Researcher: The site on this Streptomycetaceae acyl carrier protein mixes greasy side chains with serines and acidic residues. How does a nanobody cover the former while satisfying the polar groups it takes away from water?

The target sequence is MTENTAVVDTAERARFVDAVRKGLSEVLNKDVSGADEGVRLFDELGLDSSSALELLITIEEILDVQFDAEDLEMTHFETVGSLADFVASEAGA

The starting nanobody is QLQLVESGGGLVQAGGSMRLSCAASRNVLPMDMGWHRQAPGKQRELVAKIQLFDTDYADSVKGRFTISRDNTKNTVYLQMNSLKVEDTAVYYCAAHDYRTGTDYWGQGTQVTVSS

Structure prediction before any mutation:
């Protein structure tokens, strides 16, 4: 909530955060739709290398887009929020 | 379109060391990257692979070879130590794209280990 202070940015970013939550719930086979943006993907949610890559594919399906991933970095996999920021930048391009 | 270019091969004495490099034309972080080798008259075999945080090795090279990555250079490395004559082969860098099922291969670099 607090990270989405601009009205336009808040609505657009929330859509991508929700897509990440939905993708996480599918990949992890548990409901994480309430995960805060600061929640850590590996340390707290138990993501691993193969599920992290599966998550990217799953989010592409949810949003009906294809990521180029040229700007993908390991830091994008730190939290729900950091992955949502990457996804938003790829979808807006 | 992904291009892979291997370098660092050559002639080395048995017991020696050599590092191979695989330069990618774009970010390969979301792909399975690996090194394969093919000796004359033999089938190509997987030597090592790296996927995000995980690595795996063929039994014949465990403890002697190390795969690593420098994401700022889109480059994957194979450090080869304690080389044996049977390590003589053309070494190929490969990338596997999960999304498309597509495999990409480099041109290969010759490694020759002399006794």
């Amino acid at each position: 909530m607090t990270e989405n202070t601009a009205v336009v940015d808040t609505a657009e970013r929330a859509r991508f955060v929700d897509a990440v939550r939905k993708g996480l719930s599918e990949v992890l086979n548990k409901d994480v739709s309430g995960a805060d943006e600061g929640v850590r993907l590996f340390d707290e949610l138990g993501l691993d290398s193969s599920s992290a890559l599966e998550l990217l594919i799953t989010i592409e399906e949810i949003l009906d887009v294809q990521f180029d991933a040229e700007d993908l970095e390991m830091t994008h996999f730190e939290t729900v929020g950091s992955l949502a920021d990457f996804v938003a930048s790829e979808a807006g391009a | 379109q992904l291009q892979l270019v291997e370098s660092g091969g050559g002639l080395v004495q048995a017991g020696g060391s050599m590092r191979l490099s695989c330069a990618a034309s774009r970010n390969v972080l979301p792909m399975d990257m690996g090194w394969h080798r093919q000796a004359p008259g033999k089938q190509r075999e997987l030597v090592a692979k790296i996927q995000l945080f995980d690595t795996d090795y063929a039994d014949s090279v465990k403890g002697r070879f190390t795969i690593s990555r420098d994401n700022t250079k889109n480059t994957v490395y194979l450090q080869m130590n304690s080389l044996k004559v049977e390590d003589t082969a053309v070494y190929y860098c490969a990338a596997h794209d999960y999304r498309t099922g597509t495999d990409y291969w480099g041109q290969g670099t010759q490694v020759t280990v002399s006794s």

Modeller: We can compare each candidate with the current lead, the best design so far. All structures and binding effects here are computed predictions, not experimental measurements.

Researcher: What about changing the binder's glutamine 51 to glycine and tyrosine 98 to leucine?

Modeller: That candidate ranks far lower. In the current lead, Gln51 in CDR2 lies against the target's Ser49 and Leu53, and Tyr98 in CDR3 also meets Leu53. The candidate has no reliable binding pose. Lost packing could be responsible, but neither substitution is isolated.

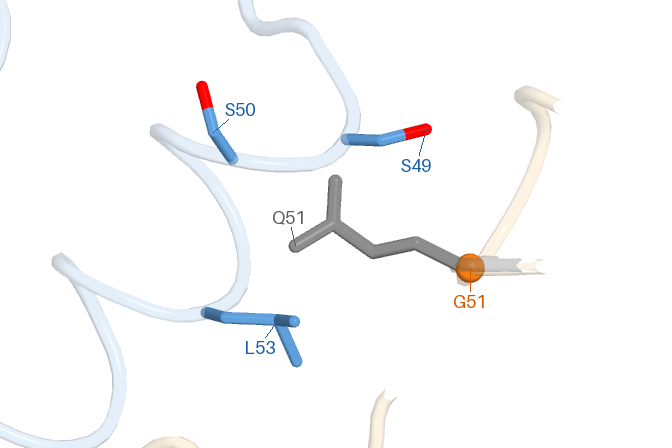
Glutamine 51 to glycine, overlaid on the earlier pose, with the old side chain gray, the new orange, and target residues Ser49, Ser50 and Leu53 blue. Dashes in these pictures mark polar contacts in a single prediction; the text follows the consensus of the predictions, so the two can differ.

Researcher: And leucine 29 to histidine, in CDR1?

Modeller: Predicted binding is about the same. Leucine rests on the target's Leu72, Glu73 and Met74, whereas histidine meets Glu70 and hydrogen-bonds to the Leu72 backbone. The pose shifts: the binder's Asn27 loses hydrogen bonds while CDR2 gains contacts, perhaps in compensation.

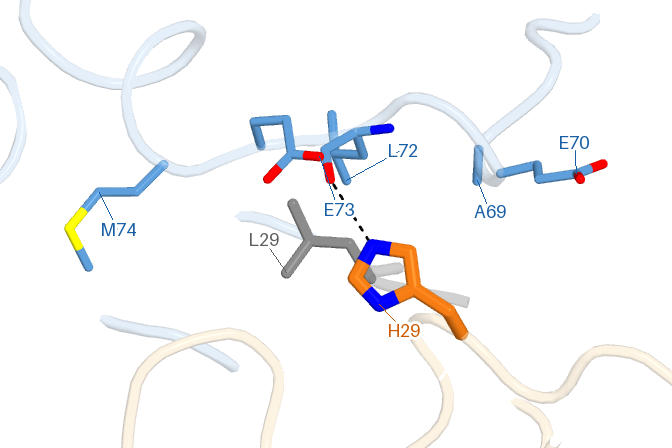
Leucine 29 to histidine, beside target residues Glu70, Leu72, Glu73 and Met74.

Researcher: What does aspartate 54 to glycine do?

Modeller: It is predicted to diminish binding sharply. This CDR2 aspartate touches and hydrogen-bonds to the target's Ser49, and with glycine no convincing complex emerges. A carboxylate is a good partner for a serine hydroxyl, so its loss probably matters, though glycine may also loosen the loop.

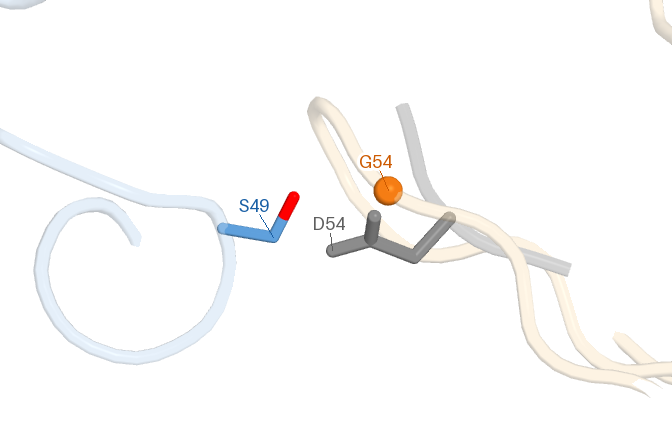
Aspartate 54 to glycine, beside the target's Ser49.

Researcher: How about phenylalanine 53 to tyrosine with arginine 99 to tryptophan?

Modeller: The ranking hardly moves. Either ring at binder position 53 contacts the target's Phe42 and Met74. In CDR3, tryptophan gives up arginine's salt bridge to target Glu60 and its bond to the Phe67 backbone. It instead lies against Leu56, Ile57 and Glu60, hydrogen-bonding to the last, which may be an even trade.

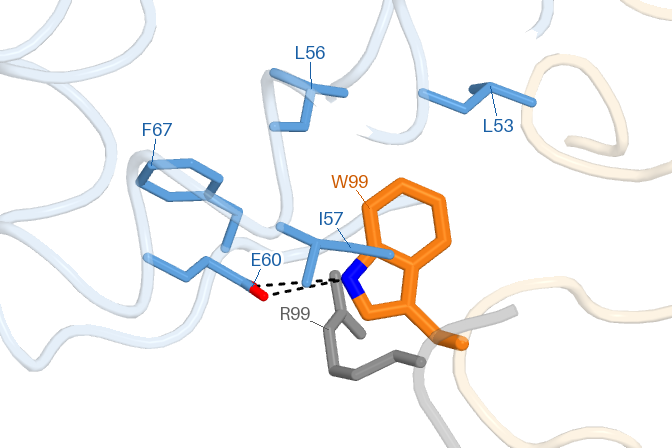
Arginine 99 to tryptophan, with target residues Leu56, Ile57, Glu60 and Phe67.

Researcher: Glutamine 51 to histidine?

Modeller: Predicted affinity is essentially unchanged. Histidine, also polar, keeps the packing against the target's Ser49 and Leu53. The hydrogen bond to Ser49 comes from the binder's backbone and survives the swap.

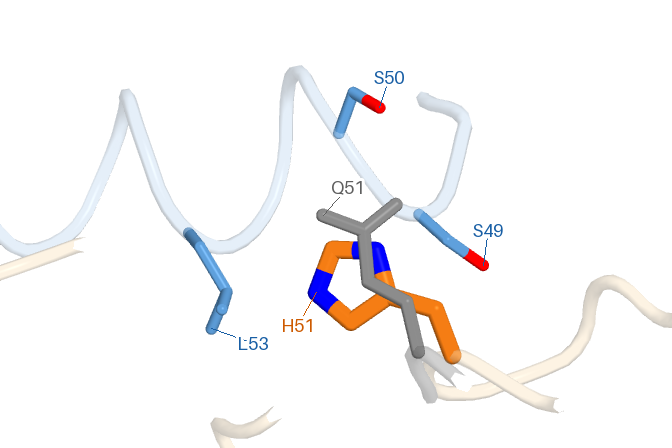
Glutamine 51 to histidine, near target residues Ser49, Ser50 and Leu53.

Researcher: And arginine 26 to lysine with glutamine 51 to methionine?

Modeller: This ranks level with the starting design, which remains the current lead. Either basic residue in CDR1 only grazes the target's Glu70. Methionine still touches target Ser49 but loses Leu53 and the backbone hydrogen bond. The binder's Leu52 now bonds to Ser49 instead, possibly cushioning the change.

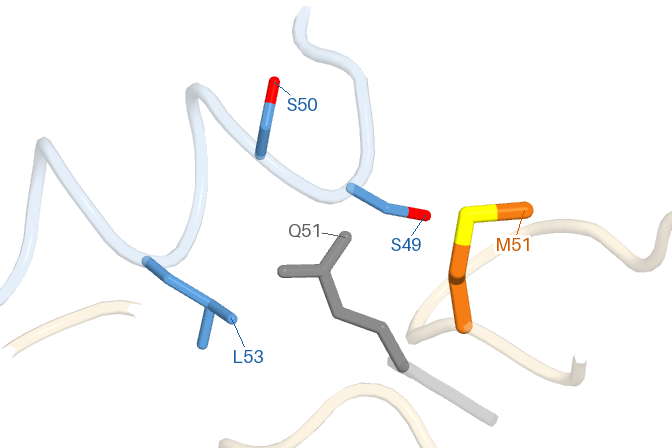
Glutamine 51 to methionine, near target residues Ser49, Ser50 and Leu53.

Researcher: What about phenylalanine 53 to isoleucine?

Modeller: It outperforms in silico and becomes the current lead. Isoleucine keeps the contact with the target's Phe42 and the backbone bond to Ser49, and nestles against Ser49 rather than Met74. Another backbone bond to Ser49 passes from the binder's Gln51 to Leu52. A smaller, branched hydrophobe may let CDR2 settle better, though the contacts alone do not establish that.

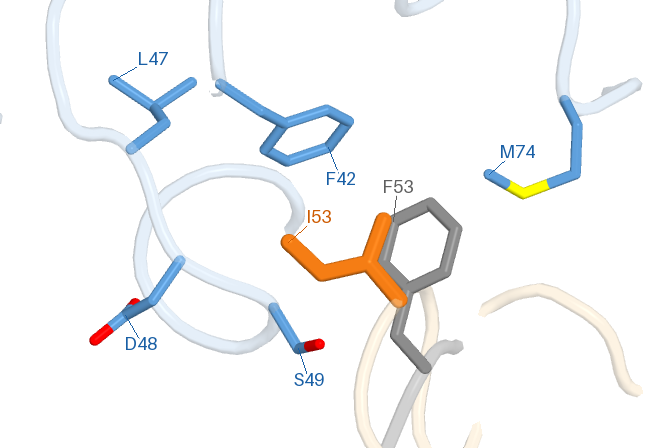
Phenylalanine 53 to isoleucine, among target residues Phe42, Ser49 and Met74.

Researcher: Leucine 52 to isoleucine, together with arginine 99 to asparagine?

Modeller: Predicted binding is far weaker. The binder's Leu52 sits among the target's Ser49, Leu53, Met74 and Phe77, while Arg99 pairs with target Glu60. The candidate cannot be placed with confidence. Branching nearer the backbone may fit that hollow poorly, and asparagine cannot form a salt bridge, but their shares are unknown.

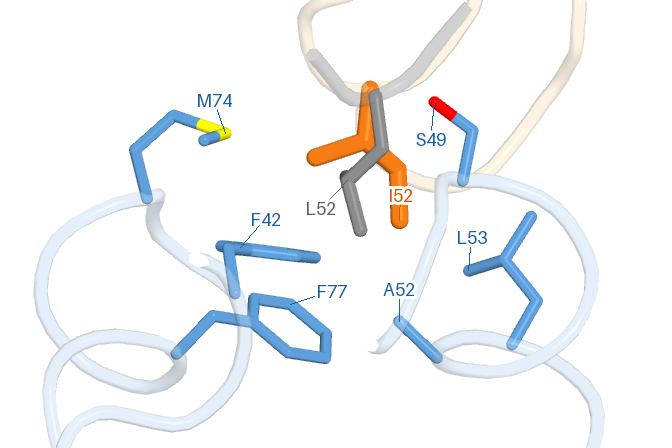
Leucine 52 to isoleucine, overlaid on the earlier pose, with target residues Ser49, Leu53, Met74 and Phe77.

Researcher: What of leucine 29 to valine with isoleucine 53 to valine?

Modeller: The pair underperforms badly in silico. The binder's Val29 reaches target Leu72 but no longer Glu73 or Met74, while Val53 keeps isoleucine's partners, Phe42 and Ser49. Shorter side chains probably fill the interface less well. The visible loss is at position 29, but either could contribute.

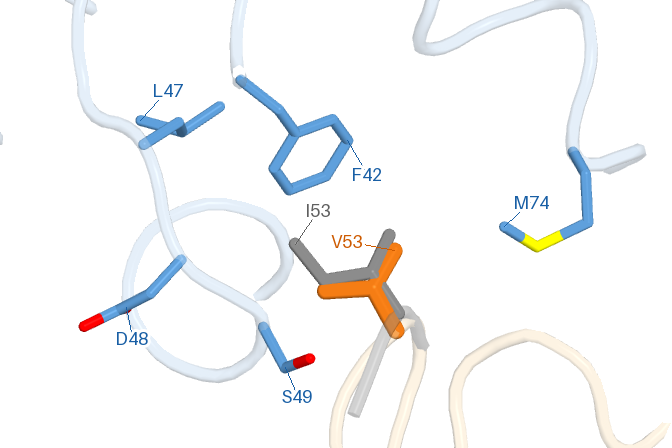
Isoleucine 53 to valine, among target residues Phe42, Ser49 and Met74.

Researcher: And leucine 52 to asparagine?

Modeller: It ranks far lower, with no dependable pose. Asparagine is close to leucine in size but would put an amide among the target's Leu53, Met74 and Phe77. The likely cost is stripping water from a polar group without supplying new hydrogen-bond partners.

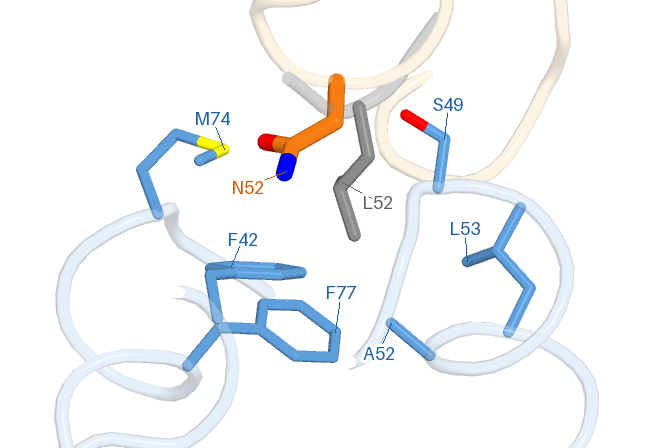
Leucine 52 to asparagine, overlaid on the earlier pose, with target residues Leu53, Met74 and Phe77.

Researcher: How does asparagine 27 to histidine fare?

Modeller: Predicted affinity is lower. Both CDR1 residues hydrogen-bond to the target backbone at Ala69 and Leu72, but with histidine the bond from the binder's backbone to Glu70 disappears. The compact amide seems to suit this spot better than a ring.

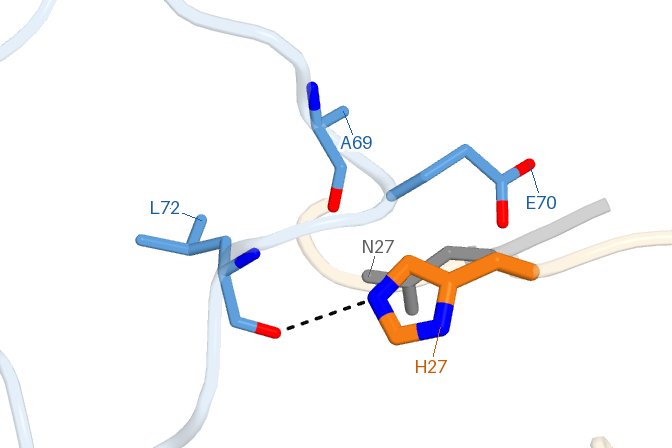
Asparagine 27 to histidine, beside target residues Ala69, Glu70 and Leu72.

Researcher: Proline 30 to isoleucine?

Modeller: This is predicted to boost binding, and it joins Ile53 in the current lead. Proline in CDR1 touches only the target's Leu72, while isoleucine also reaches Leu53 and Ala69. The larger aliphatic side chain plausibly buries more of this nonpolar surface.

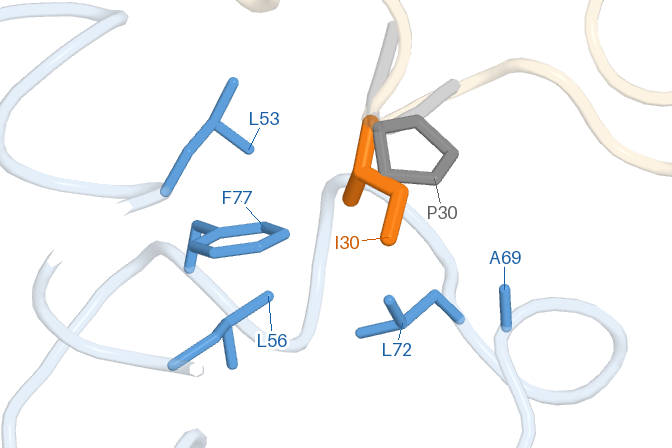
Proline 30 to isoleucine, with target residues Leu53, Ala69 and Leu72.

Researcher: What about tyrosine 98 to histidine plus arginine 99 to tyrosine?

Modeller: There is little change in rank. The binder's His98 still meets target Leu53. Tyr99 exchanges arginine's polar links to the target's Glu60 and Phe67 for contact with Ile57, so packing may offset the lost charge pairing.

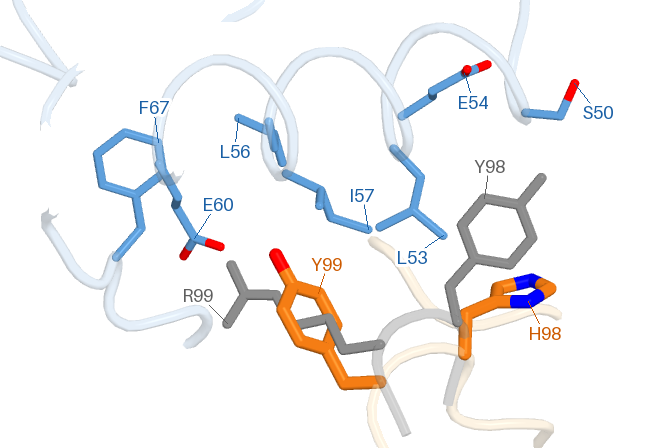
Tyrosine 98 to histidine and arginine 99 to tyrosine, with target residues Leu53, Ile57, Glu60 and Phe67.

Researcher: And tyrosine 98 to histidine alone?

Modeller: Predicted binding holds steady. Histidine only brushes the target's Leu53, where tyrosine rests against it, suggesting that this contact contributes little. The current lead keeps tyrosine.

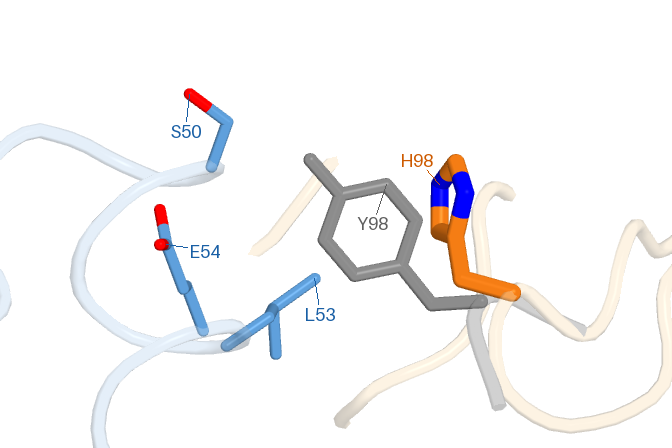
Tyrosine 98 to histidine, near target residues Ser50, Leu53 and Glu54.

Researcher: Aspartate 32 to leucine with glutamine 51 to leucine?

Modeller: The candidate ranks higher, and both substitutions enter the current lead. Asp32 in CDR1 skims the target's Leu53, and its replacement has no consistent target contact. Leu51 keeps glutamine's packing against target Ser49, adding a backbone bond to it and contact with Leu53. The binder's Ile30 also reaches target Leu56 and Phe77. Less polarity beside this hydrophobic patch may help, but neither substitution can take sole credit.

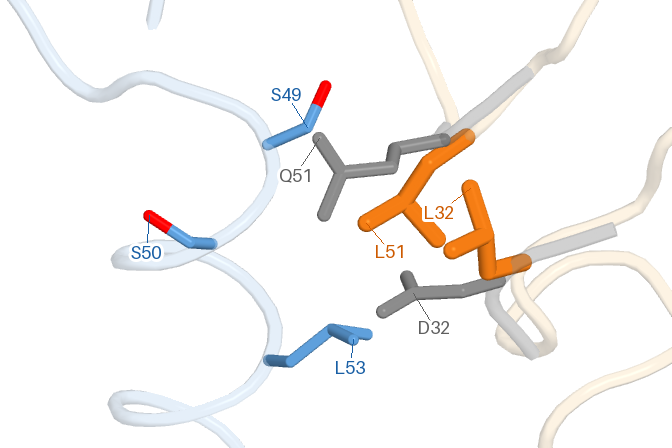
Aspartate 32 to leucine and glutamine 51 to leucine, with target residues Ser49, Ser50 and Leu53.

Researcher: How about isoleucine 53 to tyrosine?

Modeller: It underperforms in silico. Tyrosine retains the interactions with the target's Phe42 and Ser49 and adds Met74, so the contacts do not explain the drop. Still, phenylalanine also ranks below isoleucine here, suggesting that an aromatic ring fits less comfortably.

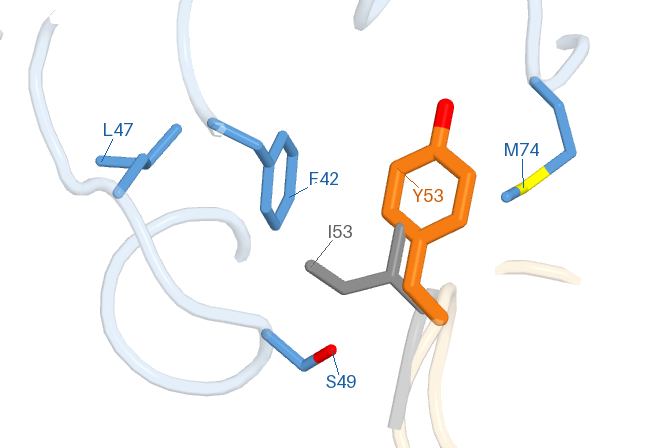
Isoleucine 53 to tyrosine, among target residues Phe42, Ser49 and Met74.

Researcher: Aspartate 54 to valine?

Modeller: Predicted affinity is far lower, and no credible pose appears. Aspartate holds the target's Ser49 through both side-chain and backbone hydrogen bonds, and valine's side chain can form none. Since glycine fares similarly, the missing carboxylate is a likelier cause than flexibility alone.

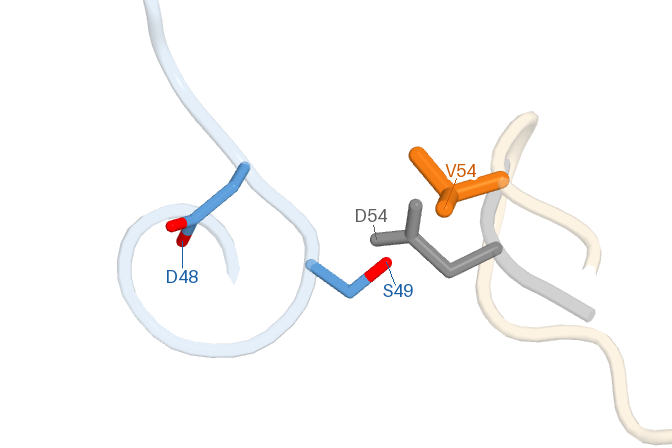
Aspartate 54 to valine, beside target residues Asp48 and Ser49.

Researcher: What about leucine 29 to lysine with leucine 51 to tyrosine?

Modeller: Together they are predicted to diminish binding greatly. The binder's Leu29 covers the target loop from Leu72 to Met74, and Leu51 meets target Ser49 and Leu53. With no trustworthy pose for the candidate, added charge at one position and added bulk at the other are both possible causes.

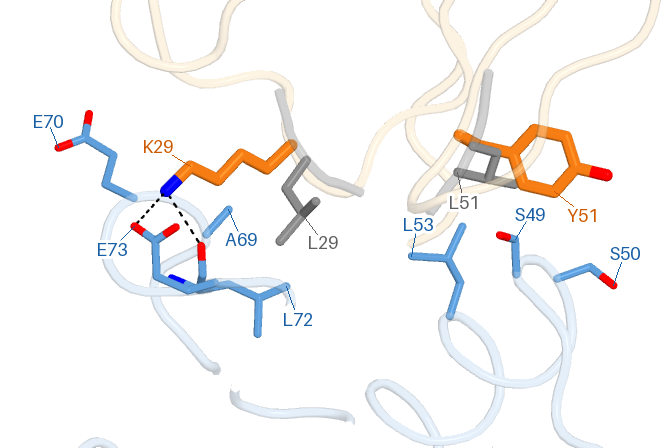
Leucine 29 to lysine and leucine 51 to tyrosine, with target residues Ser49, Leu53, Leu72 and Glu73.

Researcher: And arginine 99 to tyrosine alone?

Modeller: It ranks about even, so arginine stays. Contact with the target's Ile57 replaces the salt bridge to Glu60. As with tryptophan, aromatic packing appears able to stand in for the charge pair.

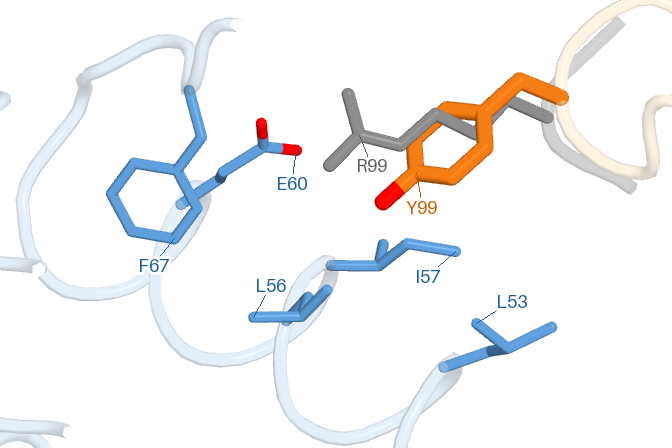
Arginine 99 to tyrosine, near target residues Ile57 and Glu60.

Researcher: Which design is best overall?

Modeller: The current lead, carrying proline 30 to isoleucine, aspartate 32 to leucine, glutamine 51 to leucine and phenylalanine 53 to isoleucine. It ranks far higher than the start, with moderate confidence in its predicted interface.

Its sequence is QLQLVESGGGLVQAGGSMRLSCAASRNVLIMLMGWHRQAPGKQRELVAKILLIDTDYADSVKGRFTISRDNTKNTVYLQMNSLKVEDTAVYYCAAHDYRTGTDYWGQGTQVTVSS

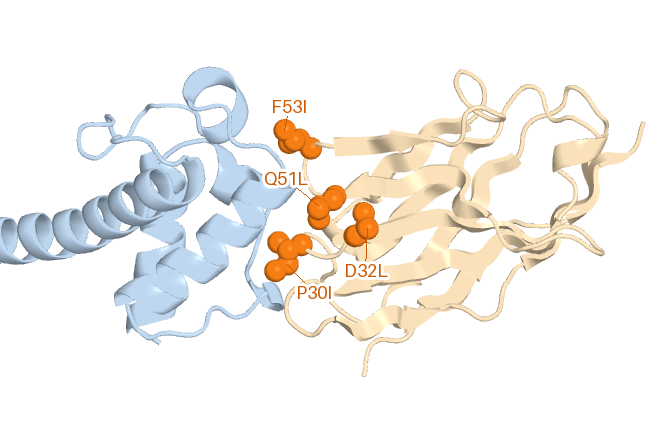
The final complex, with the target pale blue, the binder pale orange and side chains that differ from the start as orange spheres.

Researcher: So what does this target want from a binder?

Modeller: The predictions favor an aliphatic core from CDR1 and CDR2, flanked by hydrogen bonds. The binder's Leu29, Ile30, Leu51, Leu52 and Ile53 together cover the target's Phe42, Leu53, Leu56, Leu72, Met74 and Phe77, with Leu51 favored in the company of Leu32. At the flanks, they favor a small amide at binder position 27 for the target's backbone, and aspartate at 54 for Ser49. CDR3 is more tolerant, accepting tyrosine or histidine at 98 and arginine or an aromatic residue at 99.

They argue against removing the carboxylate at 54, making 52 polar, placing rings at 27 or 53, or shortening 29 and 53 together.